# Fitting a nanobody to the charged, greasy strand face of a DUF2283 protein

The target is a DUF2283 domain-containing protein from Planctomycetota, and the binder is a nanobody of 126 residues. The binding effects described here are plausible, but they and the structures behind them are computed, not measured.

Target sequence: MKTIKILEKKENLDWDYDEDADVLYISIGEPTKAVSVDVGEGVIVRYSEEKGEVVGLTIIGVKEKTLSAIREKS

Starting nanobody sequence: QVQLVESGGGLVQAGGSLRLSCAVSGRTEDIDVMGWFRQAPGKEREFVATIFRNSDITLYADSVKGRFTISRDTAKNMVFLQMNSLKIEDTALYYCAVASDLKVMLKNPGGRQVYWGQGTQVTVSS

A model of the two together, with the target as the first chain:
């Protein structure tokens, strides 16, 4: 069984928020080729098949989810 | 080498509908997202909609949300844009695009990692 590395090293963590698209990009390590894996709730894991590790997260609808959740708690 | 061919543009009255199609061919194994952009005369090219190749996750610009629907046919390597309730301000040259990931497509669309079609004109009249 191939071991998949998730957040084992916290080097070169970076994030970028695209306000127009309401998408948060989280990058782990150097830019590399990866595939997108839908893990639900608007969260996409970027997985490097070559390295066998997670290299990023993409969170869609961050502001929309946040506002909806806050309003529903009142 | 990736080639994209758009079709379905034309002249339509405000309130009407059009469906755009894009056929994607060539070396597509590194393509993970497909989408539509548009450019009106004198304006910068803007994002319209995107869909992931291997999931049904979609993303829309606020200006088209609720009126436009992106879809795909994975067996035929096609992506579609259903445009309803068209407005005069939707008039633009519509481009199909594909890329290796969402960030490349949305934040660096002019880069070498994004492939573009030639565009199809949509004109909405009053």
């Amino acid at each position: 069984m191939k071991t998949i590395k998730i957040l084992e090293k916290k080097e070169n963590l970076d994030w970028d928020y695209d306000e127009d698209a309401d998408v948060l990009y989280i990058s782990i390590g150097e830019p590399t080729k990866a595939v997108s894996v839908d893990v639900g709730e608007g969260v996409i894991v970027r997985y490097s098949e070559e390295k066998g590790e997670v290299v990023g997260l993409t969170i869609i609808g961050v502001k929309e989810k946040t506002l909806s959740a806050i309003r529903e708690k009142s | 080498q990736v080639q994209l061919v758009e079709s379905g543009g034309g002249l339509v009255q405000a309130g009407g509908s059009l469906r755009l199609s894009c056929a994607v061919s060539g070396r597509t194994e590194d393509i993970d997202v497909m989408g539509w952009f548009r450019q009106a005369p004198g304006k910068e090219r803007e994002f319209v909609a995107t869909i992931f190749r291997n999931s049904d996750i979609t993303l829309y610009a606020d200006s088209v949300k609720g009126r436009f629907t992106i879809s795909r046919d994975t067996a035929k390597n096609m992506v579609f844009l259903q445009m309803n309730s068209l407005k005069i301000e939707d008039t633009a040259l519509y481009y199909c695009a594909v890329a290796s990931d969402l960030k490349v497509m949305l934040k660096n669309p002019g880069g070498r990692q994004v492939y573009w079609g030639q565009g199809t004109q949509v004109t909405v009249s009053s």

The site lies mostly on β-strands and mixes two kinds of surface. Val23, Tyr25, Ile44 and Ile60 of the target offer hydrophobic contact. Around them sit acidic residues (Asp16, Asp18, Asp38) and basic ones (Lys33, Arg46). A binder has to cover the greasy part while placing suitable charges and polar groups around it. Each step below modifies the parent sequence, meaning the best design so far, which at the outset is the starting nanobody.

## 1. Leucine in place of Asp32, isoleucine in place of Lys107

Asp32, in CDR1, hydrogen-bonds to the target's Ser36, at both its side chain and its backbone. Lys107, in CDR3, forms a salt bridge with the target's Asp16 and lies against Asp18 and Tyr25. Both binder residues become purely hydrophobic here.

Predicted target affinity versus the parent sequence: lower. The parent sequence is kept. The model gives no trustworthy placement for either new side chain, so the new contacts are unknown. A likely factor is that isoleucine has no positive charge to offer the acidic residues near position 107.

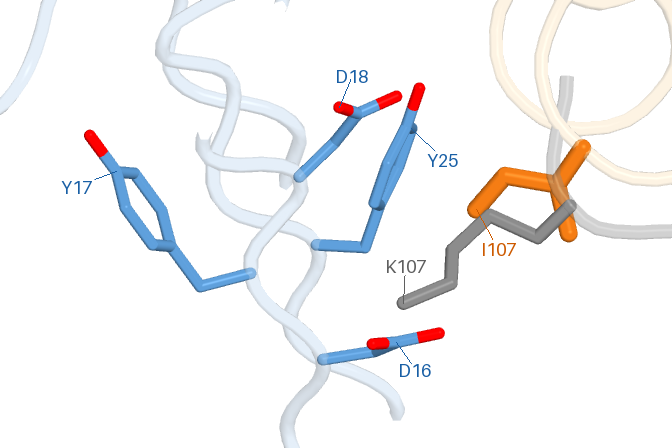
Isoleucine in place of Lys107, with the old side chain in gray, the new one in orange and the target's Asp16, Tyr17, Asp18 and Tyr25 in blue. Only one of the repeated predictions is pictured each time, with dashes for its possible hydrogen bonds; the discussion ignores those that don't recur across predictions.

## 2. Methionine in place of Leu59, phenylalanine in place of Lys107

Leu59, in CDR2, only grazes the target's Ala21, Val23 and Ile60. Lys107 again starts from its salt bridge with Asp16 and its contact with Asp18 and Tyr25.

Where both replacements are made, the binder's predicted affinity slips, and the parent sequence stays. Neither new residue is placed reliably. Phenylalanine could in principle suit the target's Tyr25, but it cannot replace lysine's charge beside two aspartates, which probably matters here. The methionine's share is not separable.

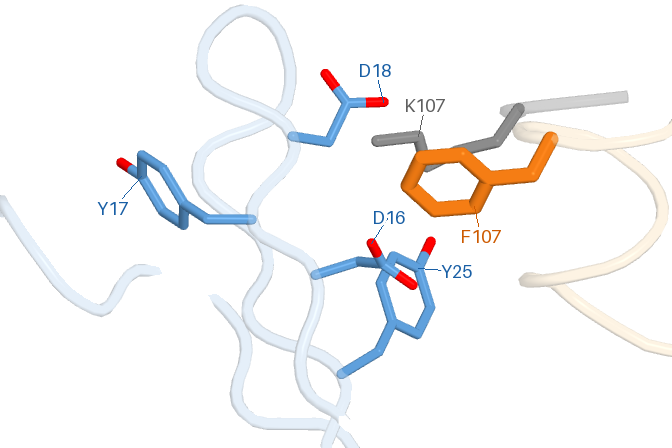
Phenylalanine in place of Lys107, shown with the target's Asp16, Tyr17, Asp18 and Tyr25.

## 3. Phenylalanine in place of Leu59, glutamate in place of Leu106

Leu59 has the same light contact with Ala21, Val23 and Ile60. Leu106, in CDR3, brushes the target's Asp18, Ala21 and Tyr25. One replacement enlarges a hydrophobic side chain, and the other introduces a negative charge.

The modelled outcome for binding is a decline, so the parent sequence is unchanged. No dependable position emerges for either side chain. Glutamate near the target's Asp18 would set like charges against each other, a plausible contributor, though the phenylalanine arrives in the same step.

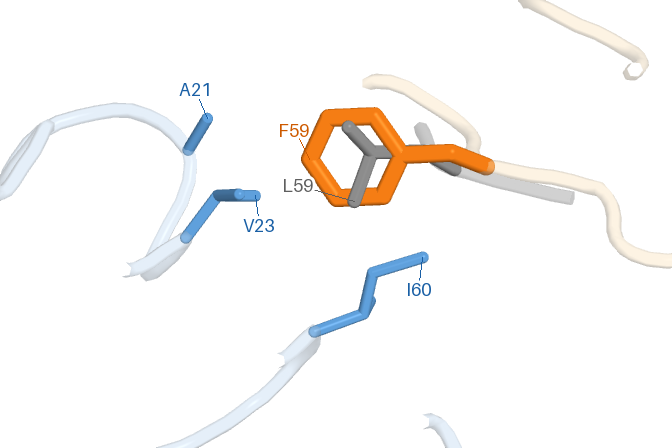
Phenylalanine in place of Leu59, shown with the target's Ala21, Val23 and Ile60.

## 4. Lysine in place of Asp30, valine in place of Asp32, phenylalanine in place of Leu106

Asp30, in CDR1, forms a salt bridge with the target's Lys33. Asp32 holds its hydrogen bonds to Ser36, and Leu106 lightly touches Asp18, Ala21 and Tyr25. This step removes two negative charges from CDR1 and adds an aromatic ring in CDR3.

In the computed comparison of this triple replacement with the parent sequence, the advantage lies with the parent, which is retained. The modelled pose is too uncertain to show what the new residues touch. With three changes made together and no clear contacts, the cause cannot be assigned to any one of them.

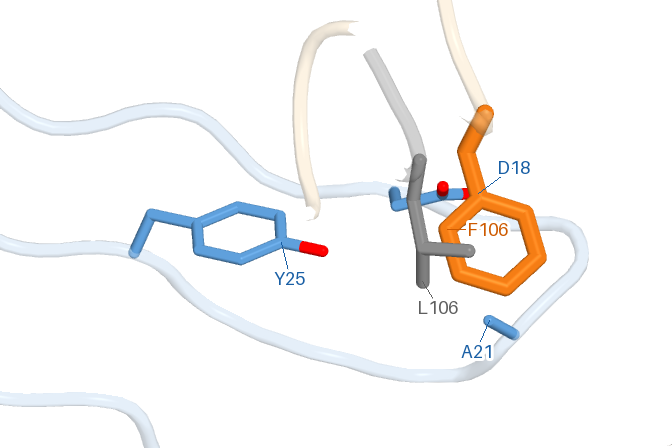
Phenylalanine in place of Leu106, shown with the target's Asp18, Ala21 and Tyr25.

## 5. Tyrosine in place of Ser100

Ser100, in CDR3, makes only marginal contact with the target's Ala34. Tyrosine is far larger and brings an aromatic ring.

It seems from the predictions that tyrosine in place of Ser100 is inconsequential for binding. The parent sequence is not replaced. Tyr100 reaches the target's Arg46 only lightly, while the binder's Lys103 loses its salt bridge with Asp16. The extra bulk probably adds little because so little of it meets the target.

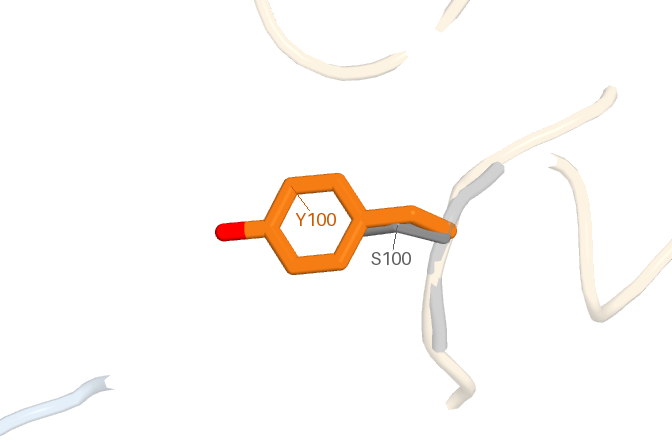
Tyrosine in place of Ser100; no target residue is close enough to be drawn.

## 6. Tyrosine in place of Asp32

Asp32 hydrogen-bonds to both the side chain and the backbone of the target's Ser36. Tyrosine gives up the negative charge for a large aromatic side chain.

Predicted target affinity versus the parent sequence: similar. The parent sequence carries on. Tyr32 lies against the target's Val35 and Ser36 in place of the hydrogen bonds. Elsewhere, the binder's Ser55 gains a hydrogen bond to Asp38 and Ile57 gains contact with Gly42 and Ile60, while Phe52 leaves Ser36 and Lys103 loses its salt bridge with Asp16. The aromatic contact may roughly offset the lost polar contact.

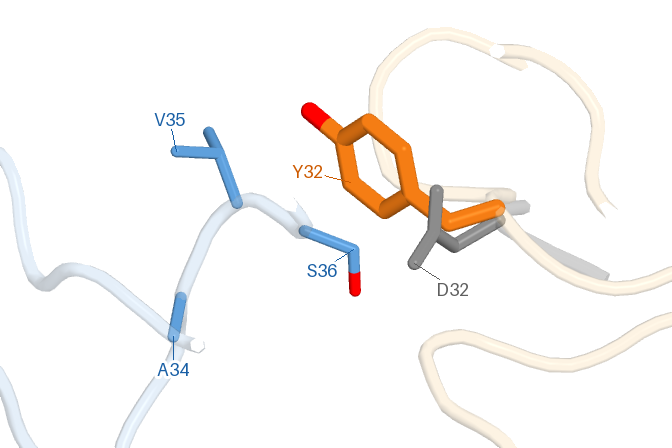
Tyrosine in place of Asp32, shown with the target's Ala34, Val35 and Ser36.

## 7. Lysine in place of Phe52, asparagine in place of Leu102

Phe52, in CDR2, covers the target's Ser36, Ile44 and Ile60. Leu102, in CDR3, sits against Val23 and Tyr25. Both hydrophobic side chains give way to polar ones, one of them charged.

Where these replacements are made, the binder's predicted affinity drops sharply. The parent sequence remains. The model cannot settle either new side chain. The likely reason is that lysine and asparagine are poor partners for the hydrophobic surface the original pair covers, but the step does not show which loss costs more.

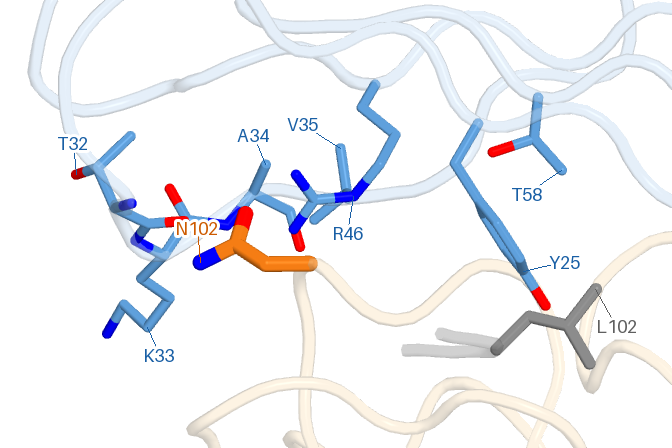
Asparagine in place of Leu102, with the variant laid onto the earlier design's pose, near the target's Tyr25, Thr32, Lys33, Ala34, Val35, Arg46 and Thr58.

## 8. Glutamate in place of Asp32, leucine in place of Asp101

Asp32 is the hydrogen-bonding partner of Ser36. Asp101, in CDR3, forms a salt bridge with the target's Arg46 and rests against it. The first replacement keeps the acid and lengthens it; the second removes an acid.

The modelled outcome for binding is no change, and the parent sequence holds its place. Glu32 keeps a hydrogen bond to Ser36 but not the one to its backbone. Leu101 still touches Arg46, without the salt bridge. Asp30 also loses its salt bridge with Lys33, and Phe52 its contact with Ser36, while Ser55 gains a hydrogen bond to Asp38 and Ile57 reaches Gly42 and Ile60. These gains and losses may balance.

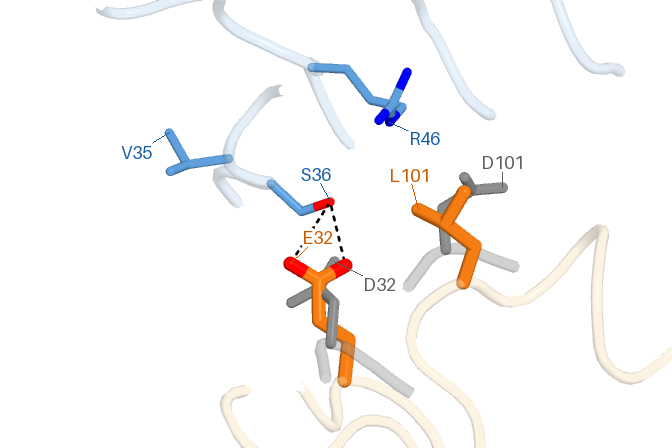
Glutamate in place of Asp32 and leucine in place of Asp101, shown with the target's Val35, Ser36 and Arg46.

## 9. Glutamate in place of Asp32, arginine in place of Lys107

Asp32 starts from its hydrogen bonds to Ser36, and Lys107 from its salt bridge with Asp16 and contact with Asp18 and Tyr25. Both replacements keep the sign of the charge on a longer side chain.

In the computed comparison of this pair with the parent sequence, the advantage goes to the variant, which becomes the new parent. Glu32 keeps both hydrogen bonds, touches Val35 and Ser36, and adds a salt bridge with Arg46. Arg107 forms salt bridges with both Asp16 and Asp18. Ser55 gains a hydrogen bond to Asp38, while Phe52 loses Ser36 and Leu102 loses Tyr25. Longer reach with the right charge is a reasonable explanation, but the two replacements share the credit.

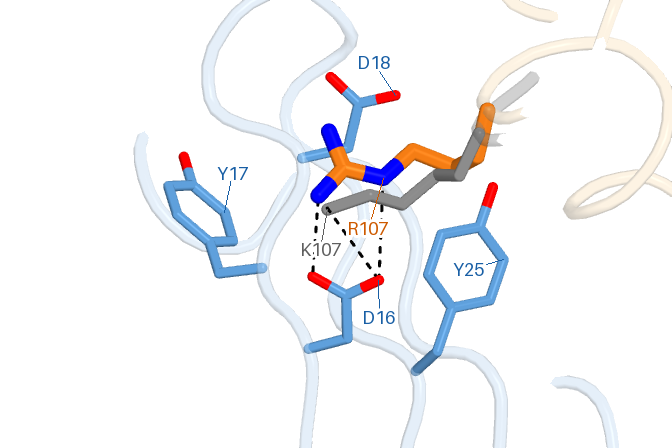
Arginine in place of Lys107, shown with the target's Asp16, Tyr17, Asp18 and Tyr25.

## 10. Alanine in place of Glu32, histidine in place of Ser55

Glu32 now contacts Val35 and Ser36, hydrogen-bonds to Ser36 and pairs with Arg46. Ser55, in CDR2, touches the target's Asp38 and hydrogen-bonds to it.

It seems from the predictions that this pair, placed in the parent sequence, is unfavorable to binding. The parent sequence stands. Ala32 has no steady contact with the target. His55 stays against Asp38 but hydrogen-bonds to the backbone of Ser36 instead, and Leu102 regains Tyr25. Alanine is probably too small and too inert to do glutamate's work, though histidine's part remains open.

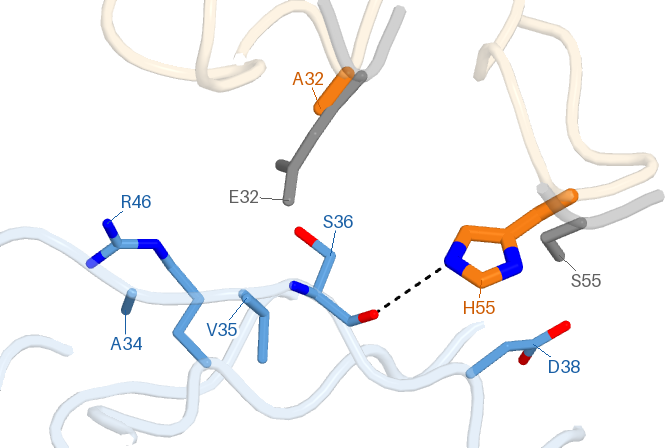
Alanine in place of Glu32 and histidine in place of Ser55, shown with the target's Ala34, Val35, Ser36, Asp38 and Arg46.

## 11. Serine in place of Leu102, isoleucine in place of Arg107

Leu102 contacts the target's Val23 and Ile60 in the current parent. Arg107 bridges to Asp16 and Asp18 and lies along Asp18 and Tyr25. One replacement swaps a hydrophobic side chain for a small polar one, and the other does away with a positive charge.

Predicted target affinity versus the parent sequence: far lower. The parent sequence is kept. Neither new residue has a reliable modelled position. The losses of hydrophobic cover and of charge pairing both plausibly contribute, in unknown proportion.

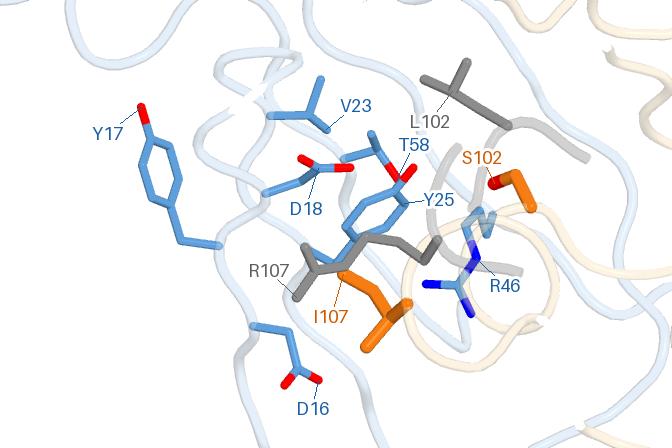
Isoleucine in place of Arg107 and serine in place of Leu102, shown with the target's Asp16, Tyr17, Asp18, Val23, Tyr25, Arg46 and Thr58.

## 12. Glutamate in place of Asp101, valine in place of Arg107

Asp101 has its salt bridge and close contact with the target's Arg46. Arg107 has its salt bridges with Asp16 and Asp18.

Where both replacements are made, the binder's predicted affinity slips, leaving the parent sequence in place. Glu101 preserves both contacts with Arg46. Val107 keeps only Tyr25. Leu102 gains Tyr25, and Glu32 loses Val35. The missing positive charge at position 107 is the more likely cause, since the contacts at position 101 survive.

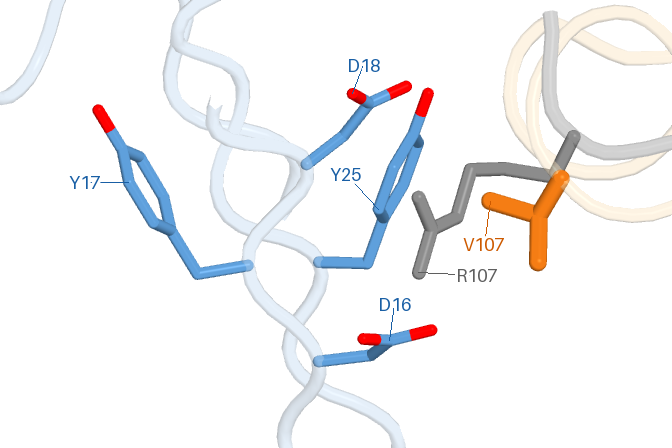
Valine in place of Arg107, shown with the target's Asp16, Tyr17, Asp18 and Tyr25.

## 13. Arginine in place of Leu106

Leu106 merely skims Asp18, Ala21 and Tyr25. Arginine brings a long, positively charged side chain to the same place in CDR3.

The modelled outcome for binding is an improvement, and this variant becomes the parent sequence. Arg106 forms a salt bridge with the target's Asp18. Phe52 regains Ser36 and Ile60, and Ile57 gains Ile60. Against this, Glu32 loses its salt bridge with Arg46 and its hydrogen bond to the Ser36 side chain, and Lys103 loses its salt bridge with Asp16. As the only replacement, arginine earns the credit, probably through its charge beside an acidic residue.

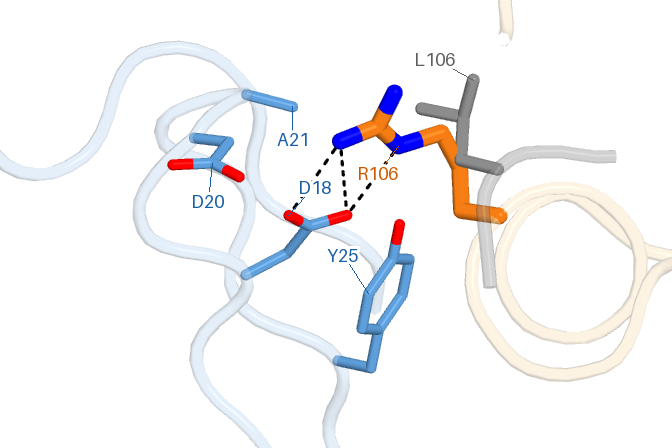
Arginine in place of Leu106, shown with the target's Asp18, Asp20, Ala21 and Tyr25.

## 14. Arginine in place of Asp30, isoleucine in place of Leu59

Asp30 touches the target's Lys33 and forms a salt bridge with it. Leu59 rests against Val23. The first replacement reverses a charge, and the second only reshapes a hydrophobic side chain.

The computed comparison with the parent sequence is a tie, and the parent is retained. Arg30 still lies against Lys33, now with like charges close together. Ile59 makes lighter contact with Ala21, Val23 and Ile60. Lys103 gains a salt bridge with Asp14, which may help offset these losses.

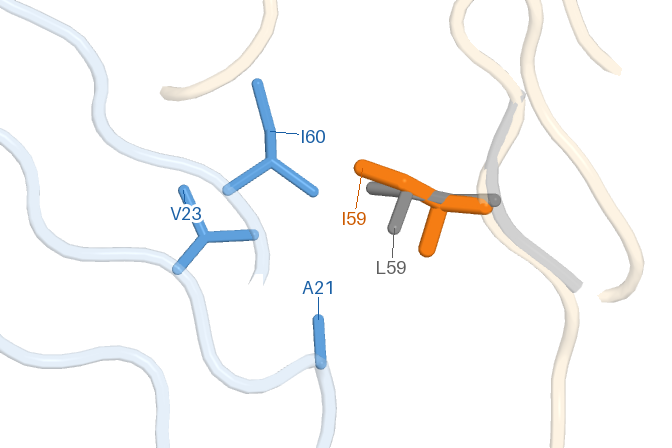
Isoleucine in place of Leu59, shown with the target's Ala21, Val23 and Ile60.

## 15. Threonine in place of Ile57, proline in place of Ser100, glutamate in place of Gln113

Ile57, in CDR2, lies against the target's Ile44 and Ile60. Ser100 and Gln113, both in CDR3, have no lasting contact with the target.

It seems from the predictions that this trio, placed in the parent sequence, is favorable to binding, and it is carried forward as the new parent. Thr57 keeps Ile44 and hydrogen-bonds to Asp38, giving up Ile60. Pro100 only grazes Ala34, and Glu113 touches nothing steadily. Leu59 gains Ala21. Threonine's mix of polar and hydrophobic character plausibly suits a spot between Asp38 and Ile44, but the three effects are not separated.

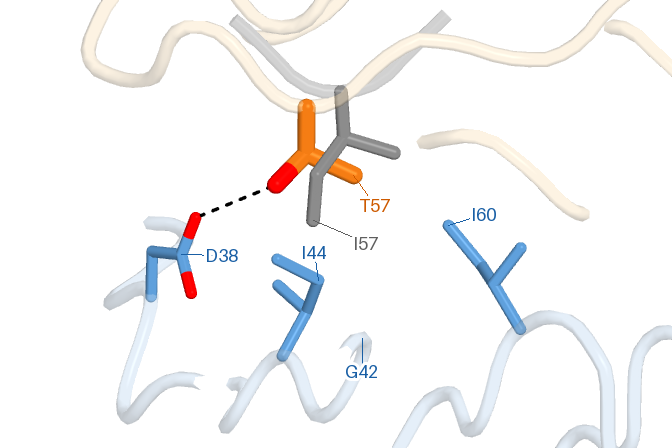
Threonine in place of Ile57, shown with the target's Asp38, Gly42, Ile44 and Ile60.

## 16. Methionine in place of Glu32, phenylalanine in place of Leu59

Glu32 lies against Val35 and Ser36 and hydrogen-bonds to the backbone of Ser36. Leu59 covers Ala21 and Val23.

Predicted target affinity versus the parent sequence: lower. The parent sequence is unchanged. Met32 keeps the contact with Val35 and Ser36 but not the hydrogen bond, and Phe59 keeps Ala21 but loses Val23. Both losses may count, and the step cannot rank them.

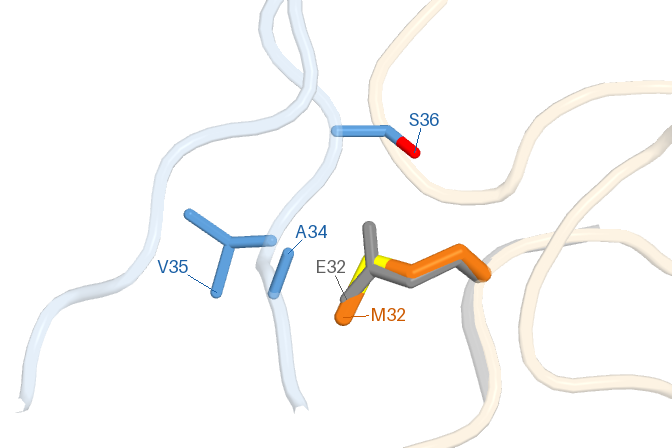
Methionine in place of Glu32, shown with the target's Ala34, Val35 and Ser36.

## The resulting design

The best design is the parent sequence left by step 15. It differs from the starting nanobody by glutamate at 32, threonine at 57, proline at 100, arginine at 106 and 107, and glutamate at 113. Its predicted affinity is far higher than the starting design's. Its modelled interface carries only moderate confidence, and whether it really binds is unknown.

Final nanobody sequence: QVQLVESGGGLVQAGGSLRLSCAVSGRTEDIEVMGWFRQAPGKEREFVATIFRNSDTTLYADSVKGRFTISRDTAKNMVFLQMNSLKIEDTALYYCAVAPDLKVMRRNPGGREVYWGQGTQVTVSS

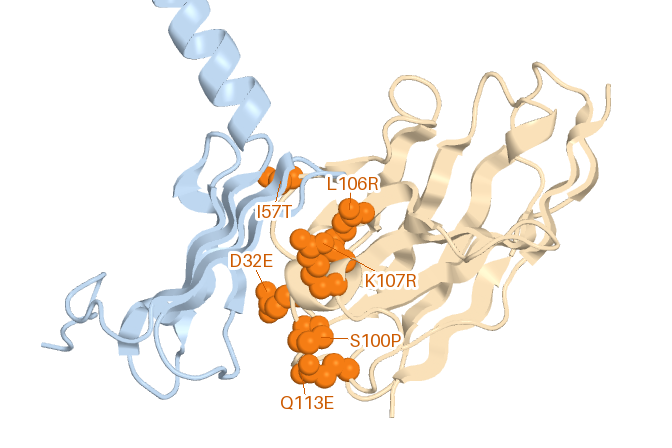
The whole final complex, with the target in pale blue, the binder in pale orange and the side chains that differ from the start as orange spheres.

## What this target wants from a binder

The predictions favor positive charge in CDR3 facing the target's Asp16 and Asp18. Arginine at 106 has the clearest support, since it is tested alone. At 107, arginine appears in a favorable pair, while every uncharged hydrophobic replacement falls in a weaker variant, always with a companion change.

They also favor keeping hydrophobic side chains at 52 and 102, over the patch that includes Val23, Tyr25, Ile44 and Ile60. The polar replacements there accompany the largest predicted losses, though never in isolation. Leucine at 59 is a sound default: isoleucine sits in a tied variant, methionine and phenylalanine in weaker ones.

At 32, near Ser36, glutamate is the best-supported choice, and tyrosine matches the original aspartate. Leucine, valine, alanine and methionine all occur in weaker combinations. Near Asp38, serine at 55 and threonine at 57 offer small polar contacts, but threonine's benefit is not isolated.

The acids at 30 and 101 pair sensibly with Lys33 and Arg46, yet variants without them can tie, so they look helpful rather than essential. The salt bridge from Lys103 to Asp16 also comes and goes without tracking the predicted outcome. What to avoid, on these predictions, is polar side chains over the greasy patch, and loss of positive charge beside the acidic strand.